# Substitutions in a minibinder against a Pseudomonas DUF3077 protein

Our target was a DUF3077 domain-containing protein from an unclassified Pseudomonas.

Target sequence: MEGDDNVGEAKAVTAGELVIILGQYHSAIARLGSGIISLSGALKHSEDVDVKQAADEAWVKLNEFIDCMEGVADGLNALTQKKEA

Starting binder: MSEEEKKKLEEELIREFIRKAFEASDREVLKLSRKAAKSGNSVEDVLEFFKKLIEQLMKLFKTIMKKVEELQ

The two are predicted to dock like this:
């Protein structure tokens, strides 16, 4: 408790609180992504060329998102396995 | 079955598949959250949990996207 000069109450974040927040963040992303996949998947059948193109571009972005997440997972794995060594 | 009826059925099947996949993902995330909260007291435990969440998210998206592509 030394060196706490904040005007208000300083609050340390616990691991349990981080787990809950990360779980909520995951849930939000999962809901958003599922909605976008459902919508763009349905619109890929459109006879309107502009609509179909927009859906195809969204699908490309979904694949890019997955590639980014793969990089995040690799980074997290490297961090946790380095500590385990 | 008419072509219109086939398309409607496929759309219903995809929506139902996505719903079930999402529910299964939610159940797995809940299990992971309970384990991490029960035993995790370190930054390393939080990072491992986060890694597993990212893996679950990728699995969910790849699974439903693959299904959508197969039924179209």
């Amino acid at each position: 408790m030394e060196g706490d000069d904040n005007v208000g109450e300083a609050k340390a974040v616990t691991a349990g609180e981080l787990v809950i927040i990360l779980g909520q963040y995951h849930s939000a992303i999962a809901r958003l992504g599922s909605g976008i996949i459902s919508l763009s998947g349905a619109l890929k059948h459109s006879e309107d060329v502009d609509v179909k193109q927009a859906a195809d571009e969204a699908w490309v972005k979904l694949n890019e998102f997955i590639d980014c997440m793969e990089g995040v997972a690799d980074g997290l794995n490297a961090l946790t396995q380095k500590k385990e060594a | 079955m008419s072509e219109e009826e086939k398309k409607k059925l496929e759309e219903e099947l995809i929506r139902e598949f996505i719903r079930k996949a999402f529910e299964a993902s939610d159940r797995e995330v809940l299990k992971l959250s309970r384990k991490a909260a029960k035993s995790g007291n370190s930054v390393e435990d939080v990072l491992e949990f986060f890694k597993k969440l990212i893996e679950q998210l990728m699995k969910l998206f790849k699974t439903i996207m693959k299904k959508v592509e197969e039924l179209q």

Every structure and outcome you will meet here was predicted by a model, and however plausible, none was checked by experiment.

## Asn41Ile

We began in the binder's loop with Asn41Ile, and the result was a large predicted loss. Asparagine had only grazed the target's Ala15, and with isoleucine the model could not place the binder reliably. So faint a contact explains little; perhaps the loop needed a backbone shape that asparagine adopts more easily.

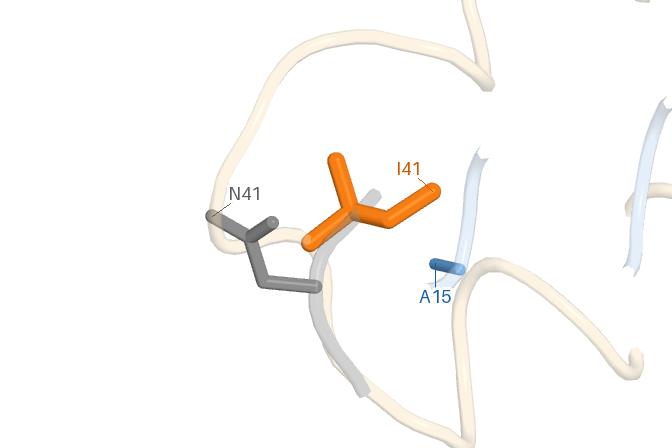
Asn41Ile near the target's Ala15, with the old side chain in gray, the new one in orange and target residues in blue. Only one of the repeated predictions is pictured each time, with dashes for its possible hydrogen bonds; only those that persist from model to model count as bonds in the text.

## Phe49Ile

With Phe49Ile, in the binder's second helix, computed binding went down. The ring had rested against the target's Val19 and Leu22, whereas isoleucine reached only Val19. Other contacts shifted too, but the shorter side chain probably left this hydrophobic patch underfilled.

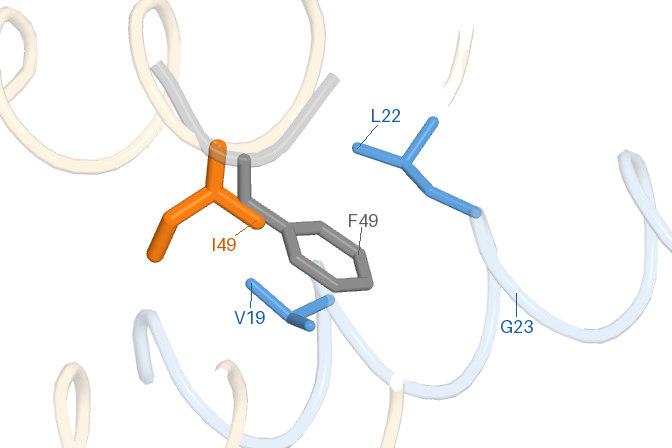
Phe49Ile beside the target's Val19, Leu22 and Gly23.

## Leu53Tyr

One turn along, Leu53Tyr was expected to make a weaker binder. Leucine had nestled against the target's Leu22 and His26, with a backbone hydrogen bond to the histidine. Tyrosine gave no trustworthy complex, possibly because its ring needed more room.

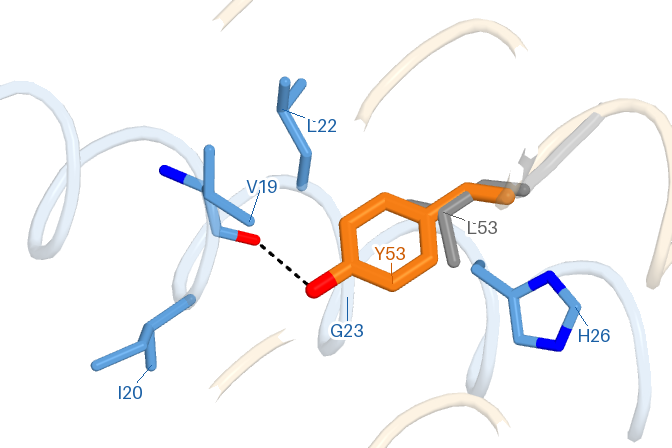
Leu53Tyr with the target's Val19, Leu22, Gly23 and His26.

## Leu57Tyr

Leu57Tyr brought a predicted loss. This leucine sat midway along the second helix, among the target's His26, Ile29, Ala30 and Phe65. With tyrosine the binder's placement became uncertain, and either bulk or the polar hydroxyl could have been responsible.

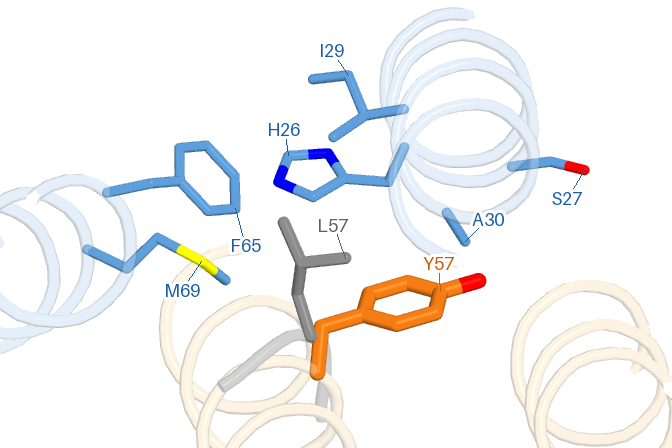
Leu57Tyr among the target's His26, Ile29, Ala30 and Phe65.

## Leu57Phe

Computed binding fell with Leu57Phe, which again left the model without a dependable arrangement. Since phenylalanine has no hydroxyl, the likelier trouble was fitting a flat, rigid ring into leucine's space.

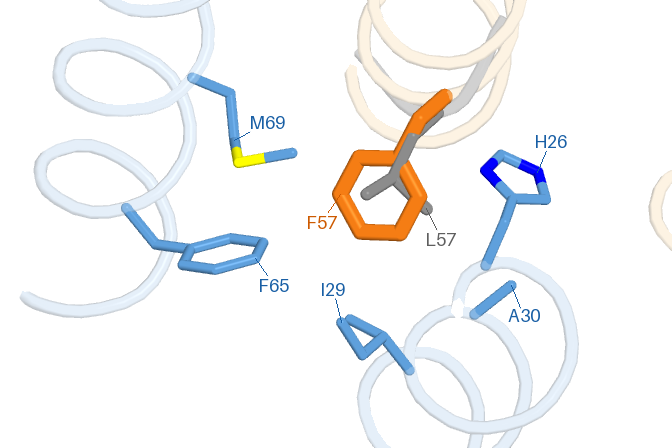
Leu57Phe with the target's Ile29, Ala30, Phe65 and Met69.

## Ser25Lys

Over on the first helix, Ser25Lys left predicted binding about the same, so we kept the baseline. Serine had brushed the target's His26, and lysine found no lasting partner. Some contacts were traded elsewhere, but this position seemed to contribute little.

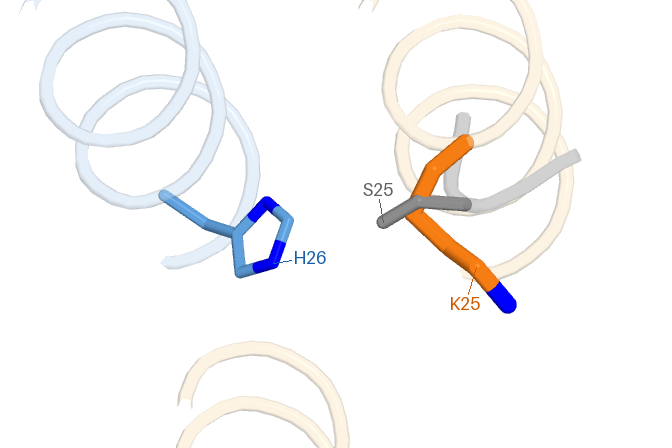
Ser25Lys near the target's His26.

## Leu57Ser

Leu57Ser was expected to be a weaker binder, and no reliable complex emerged. Small, polar serine presumably could not replace leucine's contacts with the target's Ile29 and Phe65. Put that beside the two rings, and the site appeared to need a hydrophobic side chain of just the right size.

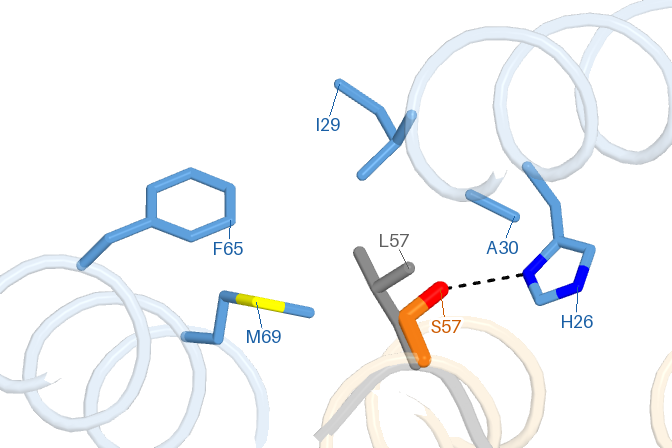
Leu57Ser among the target's His26, Ile29, Ala30 and Phe65.

## Lys62Arg

For Lys62Arg, in the second helix, computed binding held steady and the baseline stayed. Arginine kept lysine's contact with the target's Ile66 and added a salt bridge to its Glu70. Why no benefit? Charge pairs near water often repay little more than the cost of forming them, which may have applied here.

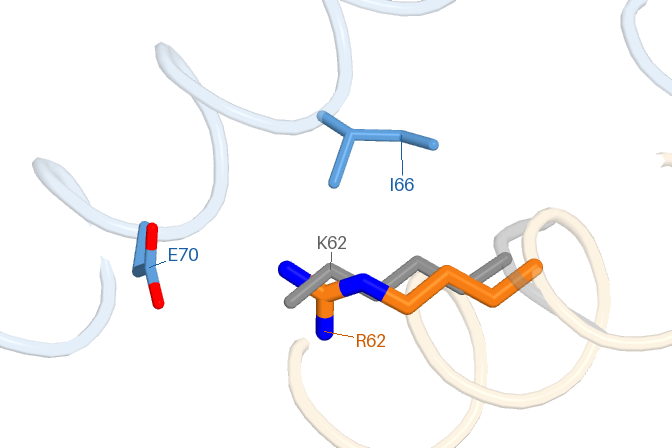
Lys62Arg beside the target's Ile66 and Glu70.

## Phe61Val

Next door, Phe61Val produced a predicted loss. The ring had spanned the target's Ile29, Ala30, Gly33, Ile37, Phe65 and Ile66, and valine retained only Ile66. Small residues such as glycine and alanine leave a hollow on a helix, and valine was probably too short to fill it.

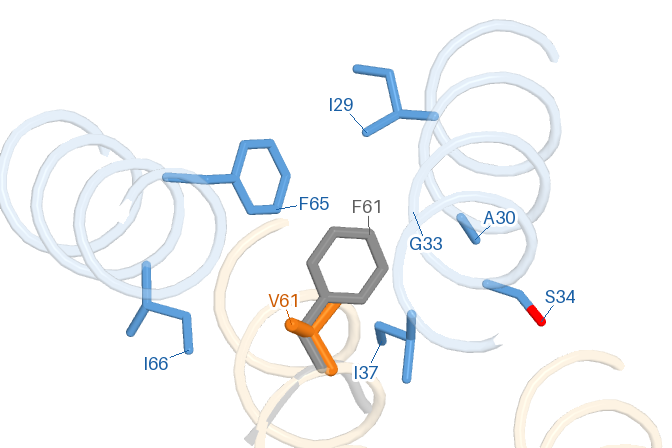
Phe61Val with the target's Ile29, Ala30, Gly33, Ile37, Phe65 and Ile66.

## Ile54Tyr

Computed binding dropped sharply with Ile54Tyr. Isoleucine, on the second helix, had fitted against the target's Met69, Val72 and Ala73. The tyrosine version could not be positioned with any certainty, suggesting that this nonpolar site had little room for a long ring with a polar tip.

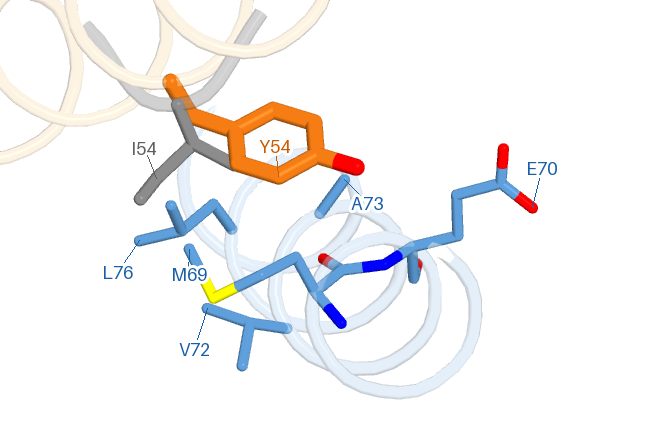
Ile54Tyr against the target's Met69, Val72 and Ala73.

## Glu48Asp

Glu48Asp made no real difference to predicted binding and was set aside. From the start of the second helix, both acids merely skimmed the target's Thr80, so shortening the side chain had little to disturb.

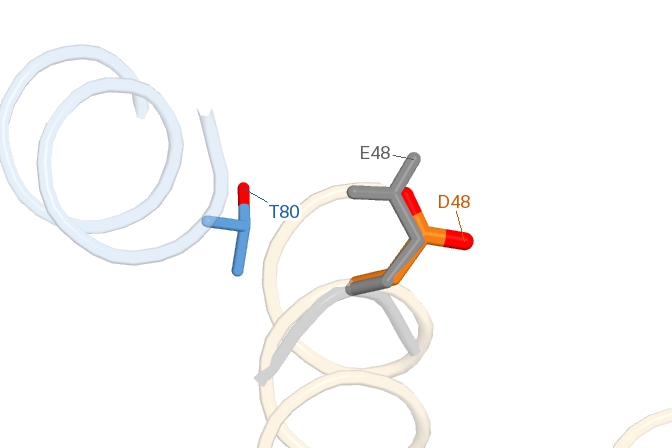
Glu48Asp near the target's Thr80.

## Gly40Ala

Back in the loop, Gly40Ala gave a predicted gain and became the baseline. Glycine had hardly reached the target's Ala15, but alanine's methyl group settled against it. The binder's Ala37, Leu47 and Phe49 also picked up the target's Ile20, Leu79 and Gly23, respectively. The methyl may have filled a small gap while steadying the loop.

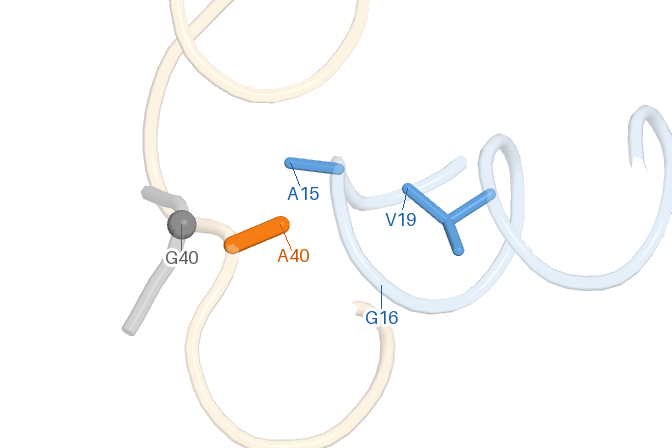
Gly40Ala beside the target's Ala15, Gly16 and Val19.

## Phe50Val

On that new baseline, Phe50Val left computed binding essentially unchanged, and we did not keep it. In the second helix, phenylalanine had touched the target's Leu22 and Leu76; valine held only Leu76. The binder's Leu47 moved onto Leu76 too, perhaps compensating, although other contacts disappeared, including the salt bridge from the binder's Asp26 to the target's Arg31.

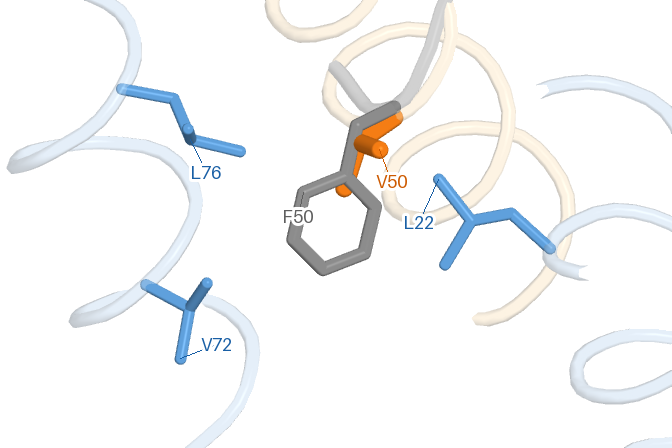
Phe50Val with the target's Leu22, Val72 and Leu76.

## Ile64Tyr

Ile64Tyr, late in the second helix, yielded neither a predicted gain nor a loss, so the baseline stood. Isoleucine had leaned on the target's Ile37, which tyrosine scarcely met, and some contacts elsewhere vanished. Apparently, close hydrophobic packing was not essential at this position.

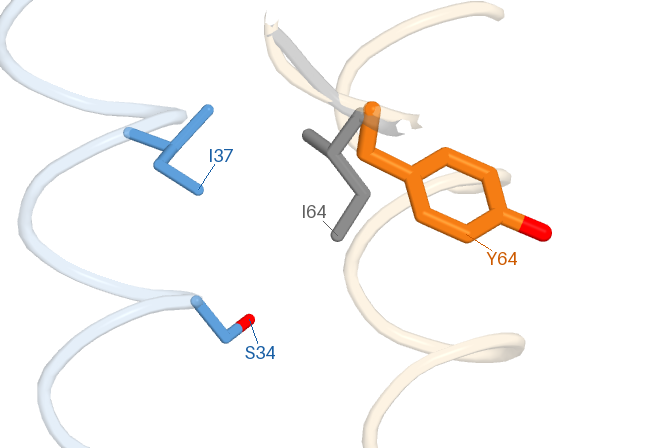
Ile64Tyr near the target's Ser34 and Ile37.

## Met58Ile

Computed binding went up with Met58Ile, and we carried it forward alongside Ala40. Both side chains lay against the target's Met69 and Glu70, and the binder's Leu47 actually lost the target's Leu79, so the contacts did not explain this one. One possibility is that the stiffer isoleucine gave up less freedom on binding.

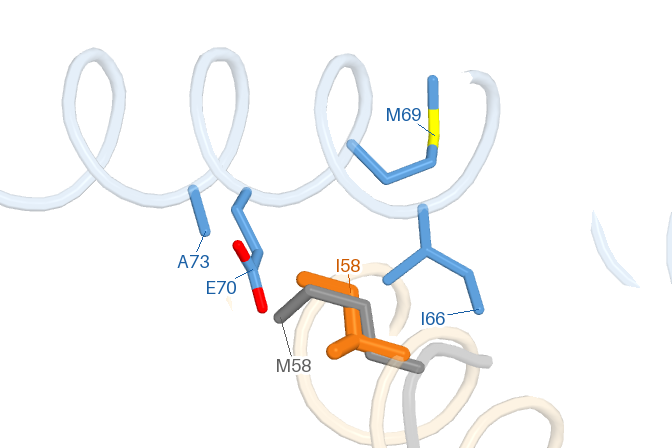
Met58Ile against the target's Met69 and Glu70.

## Phe61Lys

Phe61Lys was expected to be a much weaker binder than that baseline. Lysine still reached the target's Gly33, Ile37 and Ile66, and even formed hydrogen bonds to Ser34 and the Ala30 backbone, but it lost the target's Leu62 and Phe65. Like valine, it probably could not replace the ring's broad surface, and burying a charge would have added to the cost.

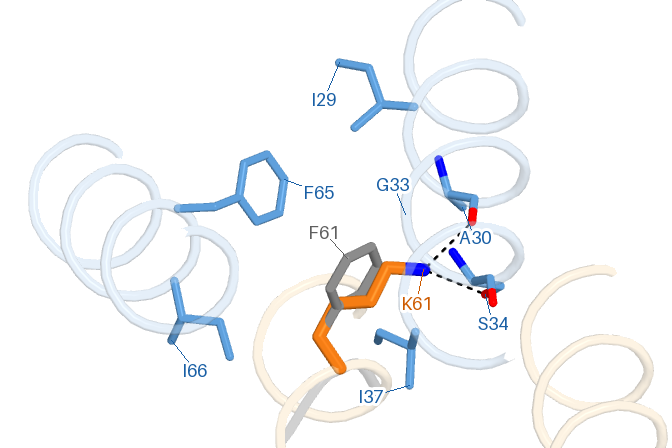
Phe61Lys among the target's Ala30, Gly33, Ser34, Ile37, Phe65 and Ile66.

## Ile64Gln

A predicted gain came with Ile64Gln, which joined the baseline. Glutamine preserved isoleucine's contact with the target's Ile37, while also touching and hydrogen bonding to its Ser34. Amid other shifts, the binder's Ile18 reached those same target residues. Glutamine's flexible stem and polar tip seemed to suit this mixed surface, where tyrosine had made no such bond.

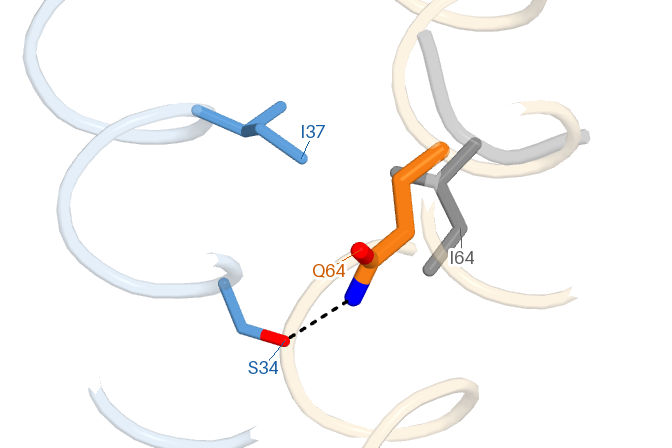
Ile64Gln beside the target's Ser34 and Ile37.

## The resulting design

The best design combined Gly40Ala, Met58Ile and Ile64Gln. It was expected to be a much stronger binder than our starting point, and the model was confident in its interface.

Final binder: MSEEEKKKLEEELIREFIRKAFEASDREVLKLSRKAAKSANSVEDVLEFFKKLIEQLIKLFKTQMKKVEELQ

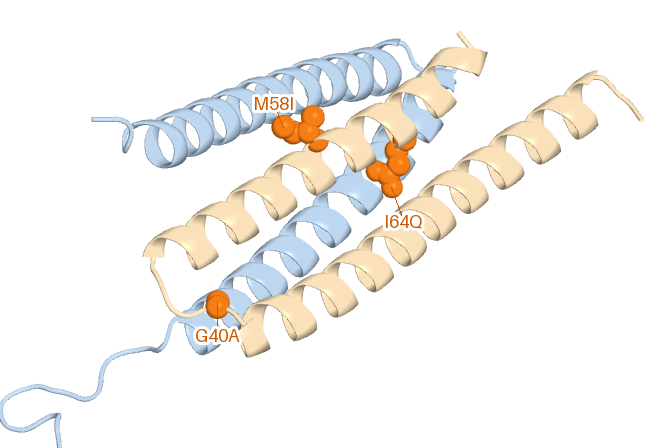
The whole final complex, with the target in pale blue, the binder in pale orange and the side chains that differ from the start as orange spheres.

## What this target wants

So what should you take away? The predictions favored a closely fitted hydrophobic stripe along the binder's second helix. That meant Phe49 over the target's Val19 and Leu22, Leu53 against its Leu22 and His26, Ile54 against its Met69, Val72 and Ala73, Leu57 by its Ile29 and Phe65, and Phe61 across the hollow at its Gly33. Binder position 50 was more forgiving, accepting valine.

Around that stripe, the predictions favored modest refinements to the binder: alanine at 40 to meet the target's Ala15, isoleucine at 58 against its Met69, and glutamine at 64 to hydrogen bond with its Ser34. The substitutions tried at binder positions 25, 48 and 62 offered no computed advantage.

Finally, the predictions argued against giving the binder isoleucine at loop position 41, aromatic rings at 53, 54 or 57, smaller side chains at 49, 57 or 61, or a charge at 61. They favored matching nonpolar shapes in the core and saving polar side chains for its edge.